Target, UPF0125 protein E6H57_08015 from Pseudomonadota: MATIRVEVVYARPEGADAVTVRLASDATVADALVASGILQRHPEALGSKVGIFGKLVAHDVRIADGDRVEIYRPLAIDPKEARRARAKQSKAARARRKRVR

Starting binder, a 121-residue nanobody: QVQLVESGGGLVQPGGSLRLSCAASGIDIDFAIRGWYRQAPGKQRELVARSIFGGITSYADSVKGRFTISRDNDKSTVYLQMNSLKPEDTAVYYCNIRSPDDEEGSLDESWGQGTQVTVSS

Predicted starting complex, target first:
Amino acid sequence: MATIRVEVVYARPEGADAVTVRLASDATVADALVASGILQRHPEALGSKVGIFGKLVAHDVRIADGDRVEIYRPLAIDPKEARRARAKQSKAARARRKRVR
Amino acid sequence: QVQLVESGGGLVQPGGSLRLSCAASGIDIDFAIRGWYRQAPGKQRELVARSIFGGITSYADSVKGRFTISRDNDKSTVYLQMNSLKPEDTAVYYCNIRSPDDEEGSLDESWGQGTQVTVSS
């Protein structure tokens, strides 16, 4: 019934991806991440740490209206992890096409 | 559209095991929040197990150590392995998927129709 607005941000040296999401009032960090679609667009951030106003938070933490969820960059990514992330991104794109069709 | 088809429920004796399956179509479940809920007669629906991206899982205290949520992304299927079943586990079990909506910035939430688990003494 009541909804909250939360901003989800993933910033990199090349630029930032930021999405405002609308969620139920009992929503968690995980809900915001899913609704933003950011992890699908940036699969290298899958499993990255997340913060709210500079404090690390668990994915099951409840969020409040006006919160800003920040996805931190991975410190390092090895070539196997990069290849795996690209494969997941391609799989997500195929799944989206099947839903539309 | 996301469609969820549950199976694997039934009648079992105390101490027995069941594996519930939830076949999900129309979504990449790796990027979704995957959950199992249950509702016993006269009670509110309660979360039993949840799995989120990055391999993070959580369980209701009453089922920890006995139930395990898992998935097979290639089959687009979420599982709940239930061991050491007790009469208190008797309920309708529901699969729940929260996924990105086609509308940017929103969640799509889907529920299965439920599968009955009955543990009789």
């Amino acid at each position: 019934m009541a909804t909250i607005r939360v901003e989800v941000v993933y910033a990199r040296p090349e630029g930032a991806d930021a999405v405002t999401v609308r969620l139920a009032s009992d929503a968690t960090v995980a809900d915001a991440l899913v609704a933003s679609g950011i992890l699908q667009r940036h699969p290298e951030a899958l499993g990255s740490k997340v913060g709210i106003f500079g404090k690390l938070v668990a994915h099951d933490v409840r969020i409040a209206d006006g919160d800003r969820v920040e996805i931190y960059r991975p410190l390092a990514i090895d070539p196997k992890e990069a290849r795996r992330a690209r494969a997941k991104q391609s799989k997500a794109a195929r799944a989206r096409r099947k839903r539309v069709r | 559209q996301v469609q969820l088809v549950e199976s694997g429920g039934g009648l079992v004796q105390p101490g027995g095991s069941l594996r519930l399956s939830c076949a999900a179509s129309g979504i990449d479940i790796d990027f979704a929040i995957r959950g199992w809920y249950r509702q016993a007669p006269g009670k509110q629906r309660e979360l039993v197990a949840r799995s989120i991206f990055g391999g993070i899982t959580s369980y209701a205290d009453s089922v920890k150590g006995r139930f395990t949520i898992s998935r097979d992304n290639d089959k687009s299927t979420v599982y709940l392995q239930m061991n050491s079943l007790k009469p208190e586990d008797t309920a309708v079990y529901y699969c729940n998927i929260r996924s990105p909506d086609d509308e940017e910035g929103s969640l799509d939430e889907s529920w299965g129709q439920g599968t009955q688990v009955t543990v009789s003494s």

The site combines a helical patch running from target A30 to P43, a strand from V19 to L23, and loops carrying L46 and H59. The nanobody meets it with all three binding loops, CDR1 to CDR3. Numbering is sequential along each chain, with no antibody scheme applied.

Every structure and binding outcome here is computed, and none is measured. Each variant is made from, and compared with, the best design so far, called the reference.

## Variant 1: D30I, R98H, S99T

Binder D30 and R98 form salt bridges with target K88 and D31 respectively, while S99 grazes target V34. Where does this variant land relative to the reference?

Prediction: Below it.

Both bridges go, and H98 and T99 only brush target V34. Binder R50 picks up target D31, but that apparently cannot make up for the lost charge pairs.

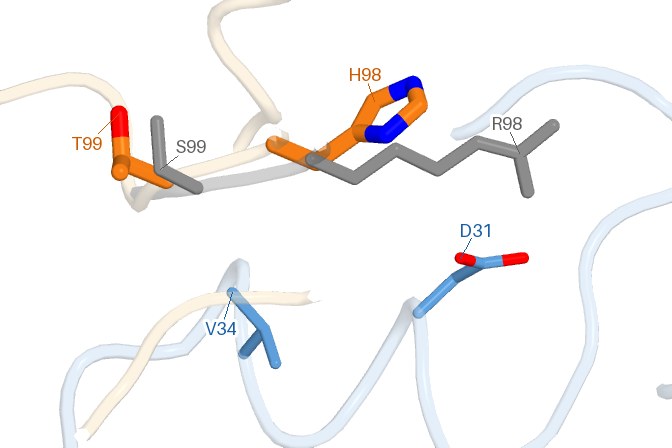
R98H and S99T beside target D31 and V34, with old side chains gray, new ones orange and target residues blue. These views use one predicted model apiece and draw its polar contacts as dashes; the text follows the consensus of the predictions, so the two can differ.

## Variant 2: I27L, I33V, G105P

Binder I27 grazes target R99, and I33 rests against target A30, D31 and V34. The backbone of binder G105 hydrogen-bonds to the backbones of target R22 and A35. What is the expected effect on binding?

Prediction: Much weaker binding.

No reliable pose emerges. Proline has no backbone NH to donate, which makes G105P a suspect, though the shorter V33 may also matter.

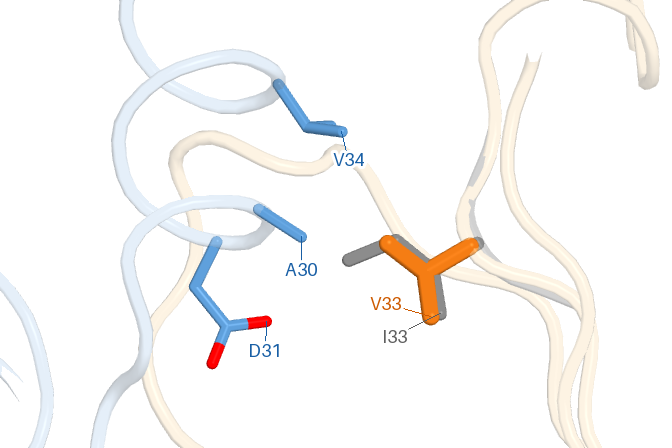
I33V overlaid on the reference pose, near target A30, D31 and V34.

## Variant 3: F31Q, S99A

Binder F31 lies against target L39, Q40, L46 and A92, and S99 brushes target V34. Is this variant an improvement?

Prediction: No, a step back.

Q31 hydrogen-bonds to target Q40, A99 makes no lasting contact, and the pose shifts. A polar bond probably cannot replace a ring covering exposed leucines.

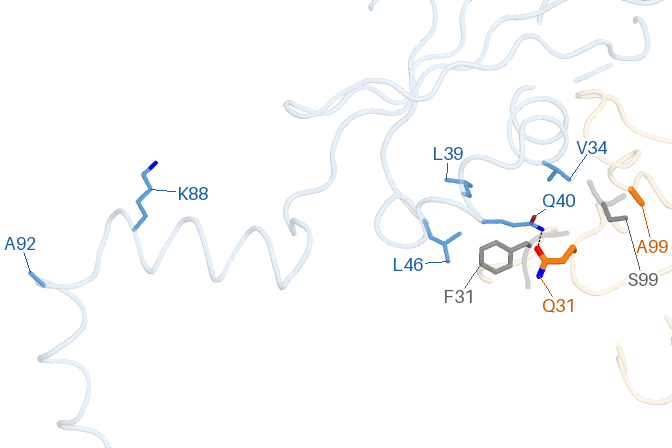
F31Q and S99A with target V34, L39, Q40 and L46.

## Variant 4: I56V, S106A

Binder I56 leans on target H59, and S106 hydrogen-bonds to target R22. Tighter or looser?

Prediction: Neither, really.

V56 only skims target H59, and A106 skims target R22 and A35. A framework salt bridge from binder D74 to target K91 also disappears. None of the weakened contacts seems essential.

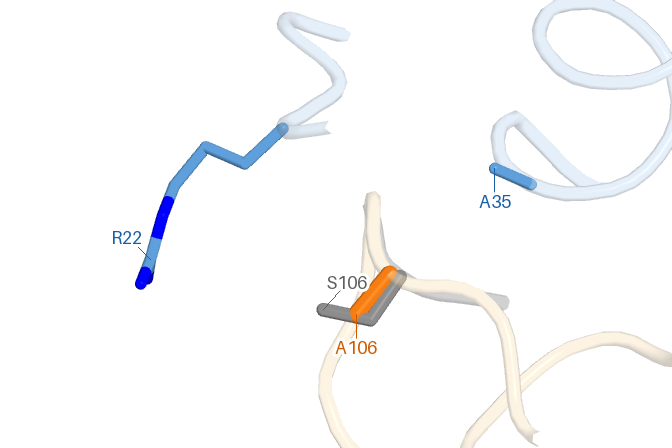
S106A next to target R22 and A35.

## Variant 5: F31Y, G105N

Binder F31 covers the patch around target L39 and L46, while G105 bonds to the backbone of target R22 and A35. Where does this variant stand?

Prediction: Far behind the reference.

The binder has no dependable placement. Either change could be responsible, but this is another steep drop involving the glycine, whose spot may leave little room for a side chain.

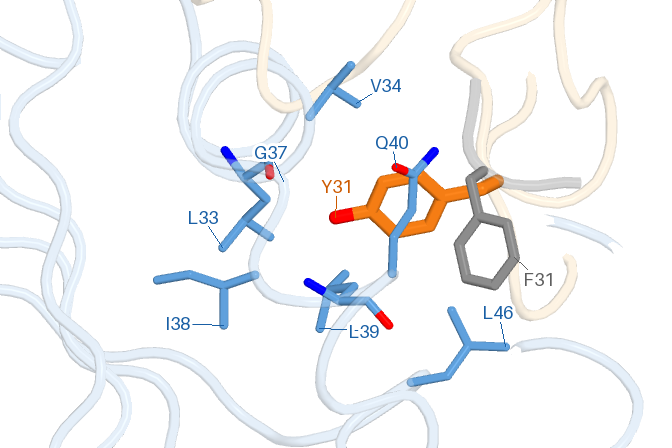
F31Y overlaid on the reference pose, near target L39, Q40 and L46.

## Variant 6: D30W, S99T, P100L

Binder D30 pairs with target K88, S99 grazes target V34, and P100 sits against that same valine. Does this variant land above or below the reference?

Prediction: Below it.

W30 spreads over target L46, R84, A85 and K88. T99 still grazes target V34, but L100 leaves it for A35 and G37. The added hydrophobic contact brings no net gain, and the contacts do not single out a cause.

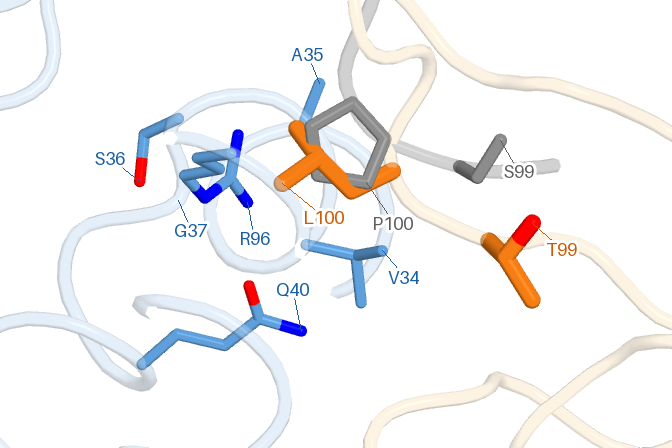
P100L and S99T beside target V34, A35 and G37.

## Variant 7: D30Y, I52F

Binder D30 bridges to target K88, and I52 touches target A30 and H59. What should happen to binding?

Prediction: Essentially nothing.

Y30 trades the bridge for contact with target L46 and A85, and F52 extends its reach to target L33 and V34. Rings seem tolerated here, without a clear benefit.

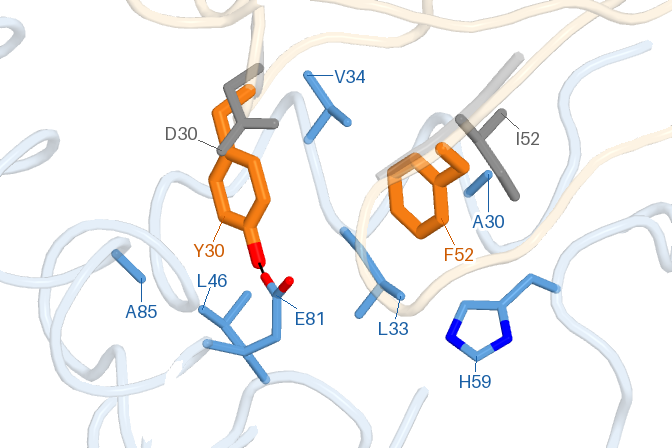
I52F and D30Y with target A30, L33, V34, L46, H59 and A85.

## Variant 8: F53L, S106Y

Binder F53 contacts target L33, V34, L39, L46 and H59, and S106 hydrogen-bonds to target R22. Does this pair improve binding?

Prediction: Yes, and this variant becomes the reference.

L53 keeps target L33, V34 and L39, while Y106 lies against target R22. Leucine may fit the aliphatic patch more comfortably, and an aromatic ring is a good partner for arginine. Either could supply the gain, which comes despite losing the bridge from binder D74 to target K91.

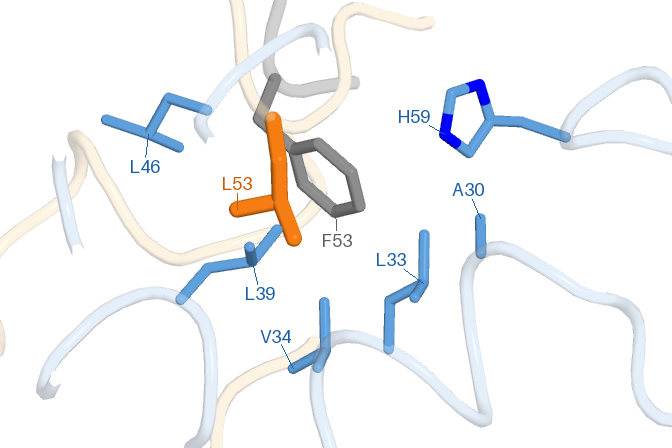
F53L among target L33, V34, L39, L46 and H59.

## Variant 9: F31S, G54R, E104S

Binder F31 covers target L39, Q40 and L46, and G54 grazes target L46 and G47. Binder E104 touches target V19 and forms a salt bridge with R41. Is binding tighter or looser?

Prediction: Much looser.

The modelled pose is unreliable. Removing a ring, removing a charge pair and putting a bulky arginine close to the target are all plausible costs.

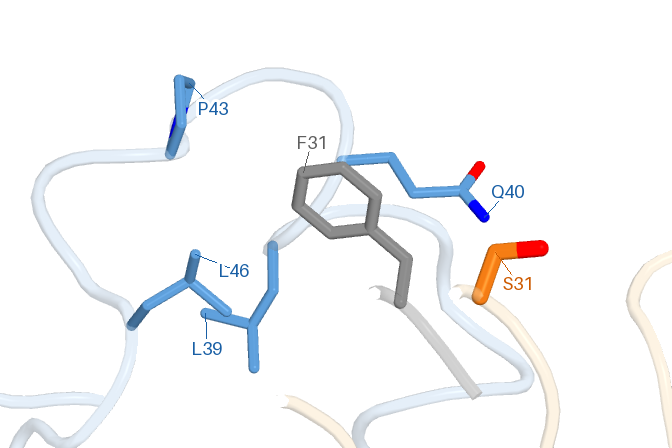
F31S with target L39, Q40, P43 and L46.

## Variant 10: L53M, G105E

Binder L53 nestles against target L33, V34 and L39, and G105 makes its backbone bonds to target R22 and A35. Is this variant ahead or behind?

Prediction: Far behind.

No trustworthy pose appears. Methionine is a fairly mild replacement for leucine, so losing the glycine is the likelier problem.

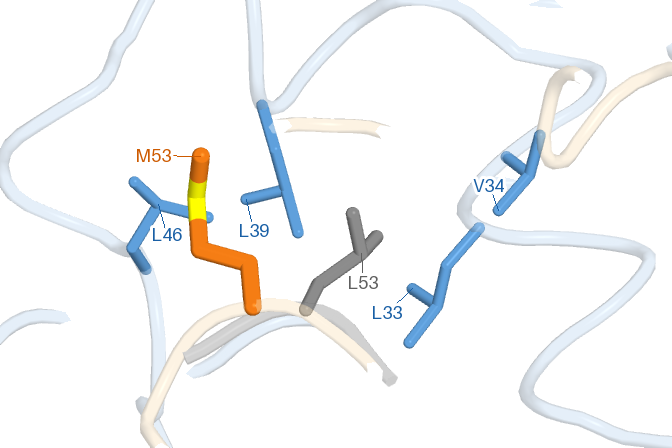
L53M overlaid on the reference pose, near target L33, V34, L39 and L46.

## Variant 11: A32F, G105D

Binder A32 lightly touches target V34, and G105 links target R22 and A35 through its backbone. Where does this variant land?

Prediction: Far below the reference.

The pose is again uncertain. Both changes enlarge a small residue close to the target, so crowding is a reasonable guess.

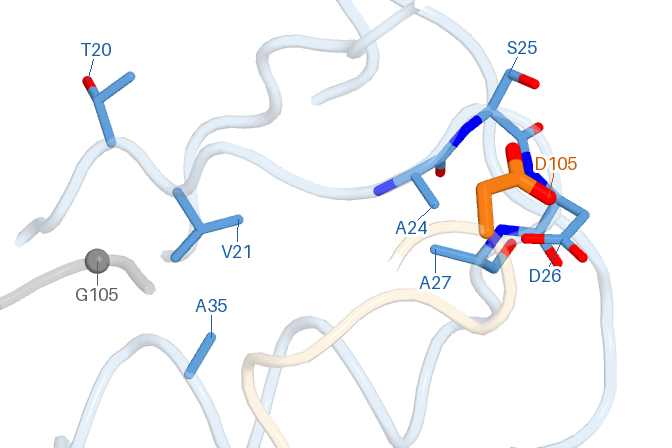
G105D overlaid on the reference pose, near target T20, V21 and A35.

## Variant 12: D30R, P100Q

In the current reference, binder D30 has no lasting target contact, and P100 rests on target V34. What effect on binding is expected?

Prediction: Stronger binding, so both changes carry forward.

Q100 lies against target A35 and hydrogen-bonds to the backbone of A35 and S36, while R30 finds no stable partner. Glutamine's amide suits exposed backbone and offers the visible explanation, though the charge reversal may also contribute.

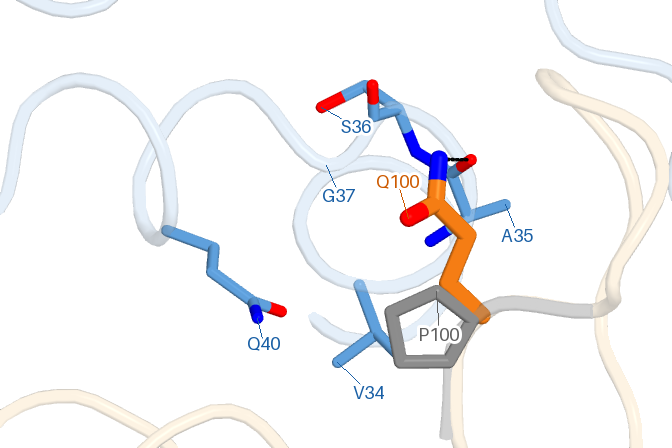
P100Q beside target V34, A35 and S36.

## Variant 13: A32L, G105F, L107M

Binder A32 grazes target V34, and G105 bonds to the target backbone at R22 and A35. Binder L107 sits among target L23, D31, V34 and A35. Is this an improvement?

Prediction: No, a large regression.

The binder cannot be placed with confidence. A ring may be too bulky for position 105, though the other changes could share the blame.

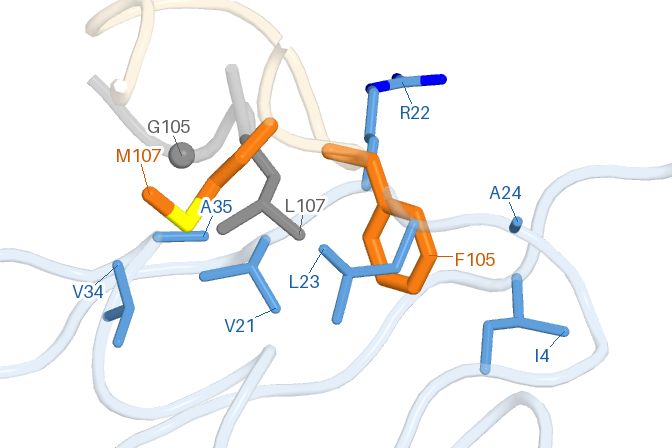
G105F and L107M overlaid on the reference pose, near target R22, L23, V34 and A35.

## Variant 14: S99T, G105N

Binder S99 brushes target V34, and G105 holds target R22 and A35 by their backbones. Does binding tighten or loosen?

Prediction: It loosens sharply.

This time there is a pose to inspect, and T99 still just brushes target V34. N105 touches target V19 and V21 and keeps the bond to R22, but loses the one to A35. Binder E104 also lets go of target V19 and R41, suggesting that the new side chain displaces this stretch of CDR3.

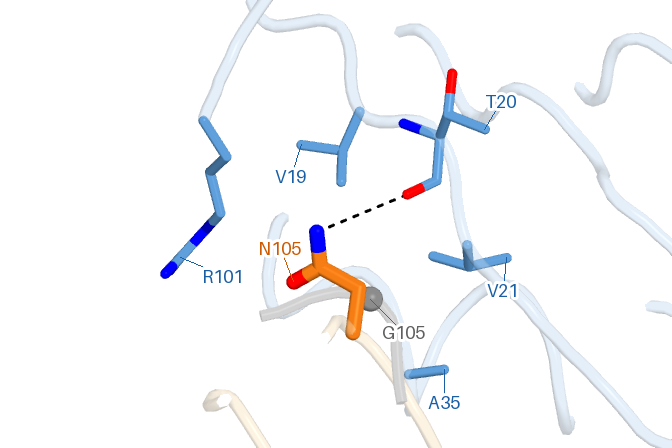
G105N beside target V19, V21 and A35.

## Variant 15: I52L, G105N

Binder I52 contacts target A30 and H59, and G105 has its backbone bonds to target R22 and A35. Where does this pair stand against the reference?

Prediction: Far behind it.

L52 keeps the same partners. N105 again loses target A35, and binder E104 again loses target V19 and R41. The same disruption with a different companion change points to G105N.

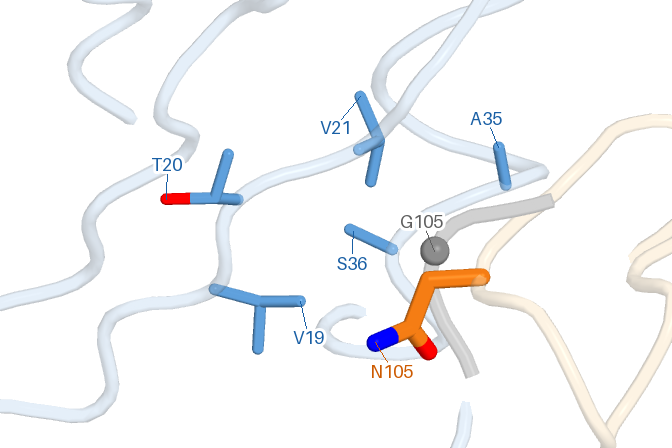
G105N with target V19, V21, A35 and S36.

## Variant 16: G105P, L107A

Binder G105 bonds to the backbone of target R22 and A35, and nearby L107 contacts target L23, D31, V34 and A35. Above or below the reference?

Prediction: Far below.

No credible pose is found. Proline removes a backbone donor and alanine gives up most of leucine's hydrophobic surface, so both probably loosen the hold of CDR3.

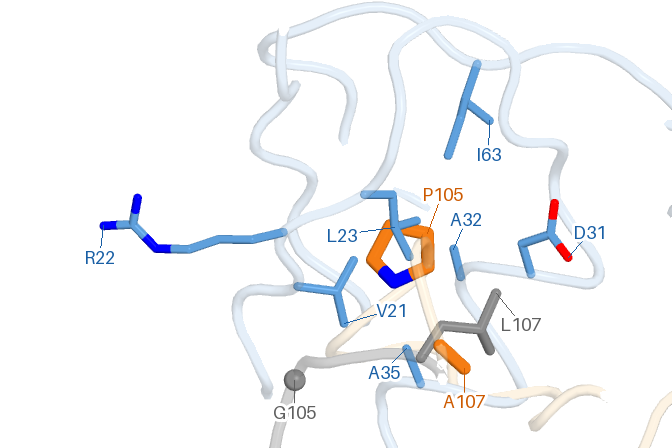
L107A and G105P overlaid on the reference pose, near target R22, L23, D31 and A35.

## Variant 17: F31Y, I52L, I56S

Binder F31 lies against target L39, Q40, P43 and L46. Binder I52 touches target A30 and H59, and I56 also leans on H59. How is binding expected to respond?

Prediction: It strengthens, and this variant becomes the reference.

Y31 keeps target L39, Q40 and L46, L52 keeps target A30 and H59, and S56 makes no lasting contact. The contacts do not explain the gain. Still, the tolerance of F31Y and I52L here further implicates G105N in variants 5 and 15.

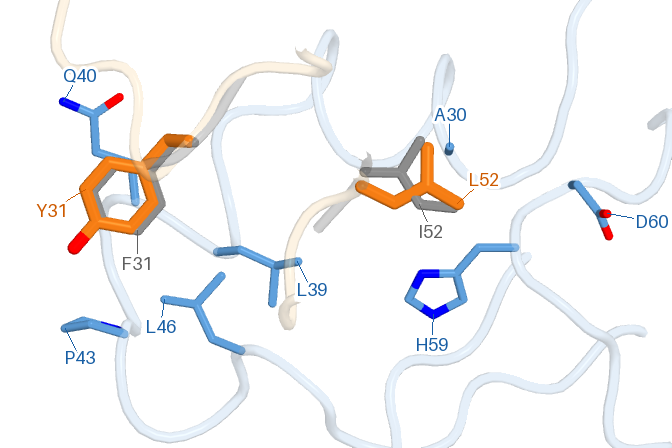
F31Y and I52L with target A30, L39, Q40, L46 and H59.

## What this target wants

The best design is variant 17, which carries D30R, F31Y, I52L, F53L, I56S, P100Q and S106Y. It is predicted to bind far better than the start, with a confidently modelled interface.

Final sequence: QVQLVESGGGLVQPGGSLRLSCAASGIDIRYAIRGWYRQAPGKQRELVARSLLGGSTSYADSVKGRFTISRDNDKSTVYLQMNSLKPEDTAVYYCNIRSQDDEEGYLDESWGQGTQVTVSS

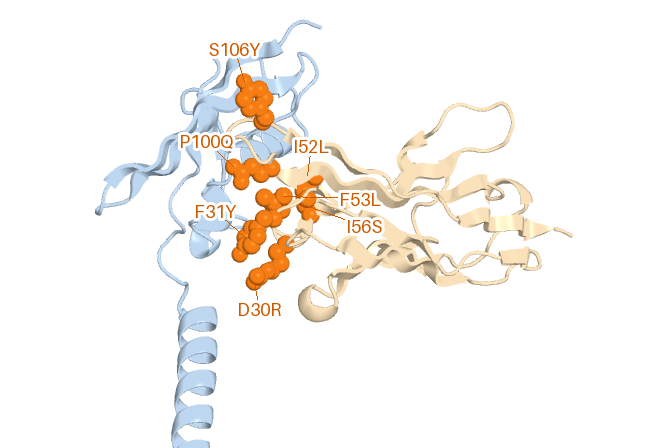
The final complex, with the target pale blue, the binder pale orange and side chains that differ from the start as orange spheres.

Above all, the predictions favor glycine at binder position 105, bonded to the backbone of target R22 and A35. Every variant replacing it falls far behind, although it is never changed alone. Around it, they favor keeping L107 against target L23, V34 and A35, and the salt bridges from R98 to target D31 and from E104 to target R41. Tyrosine at 106 against target R22 and glutamine at 100 reaching the backbone of target A35 each arrive as part of an improved variant.

In CDR1 and CDR2, the predictions favor hydrophobic cover: an aromatic ring at 31 over target L39 and L46, and aliphatic side chains at 33, 52 and 53 around target A30, V34, L39 and H59. Binder positions 30 and 56 look permissive, and the starting salt bridges to target K88 and K91 appear dispensable.

The changes to avoid are any replacement of G105 and, less certainly, swapping the ring at 31 for a small or polar side chain or giving up the charges at 98 and 104.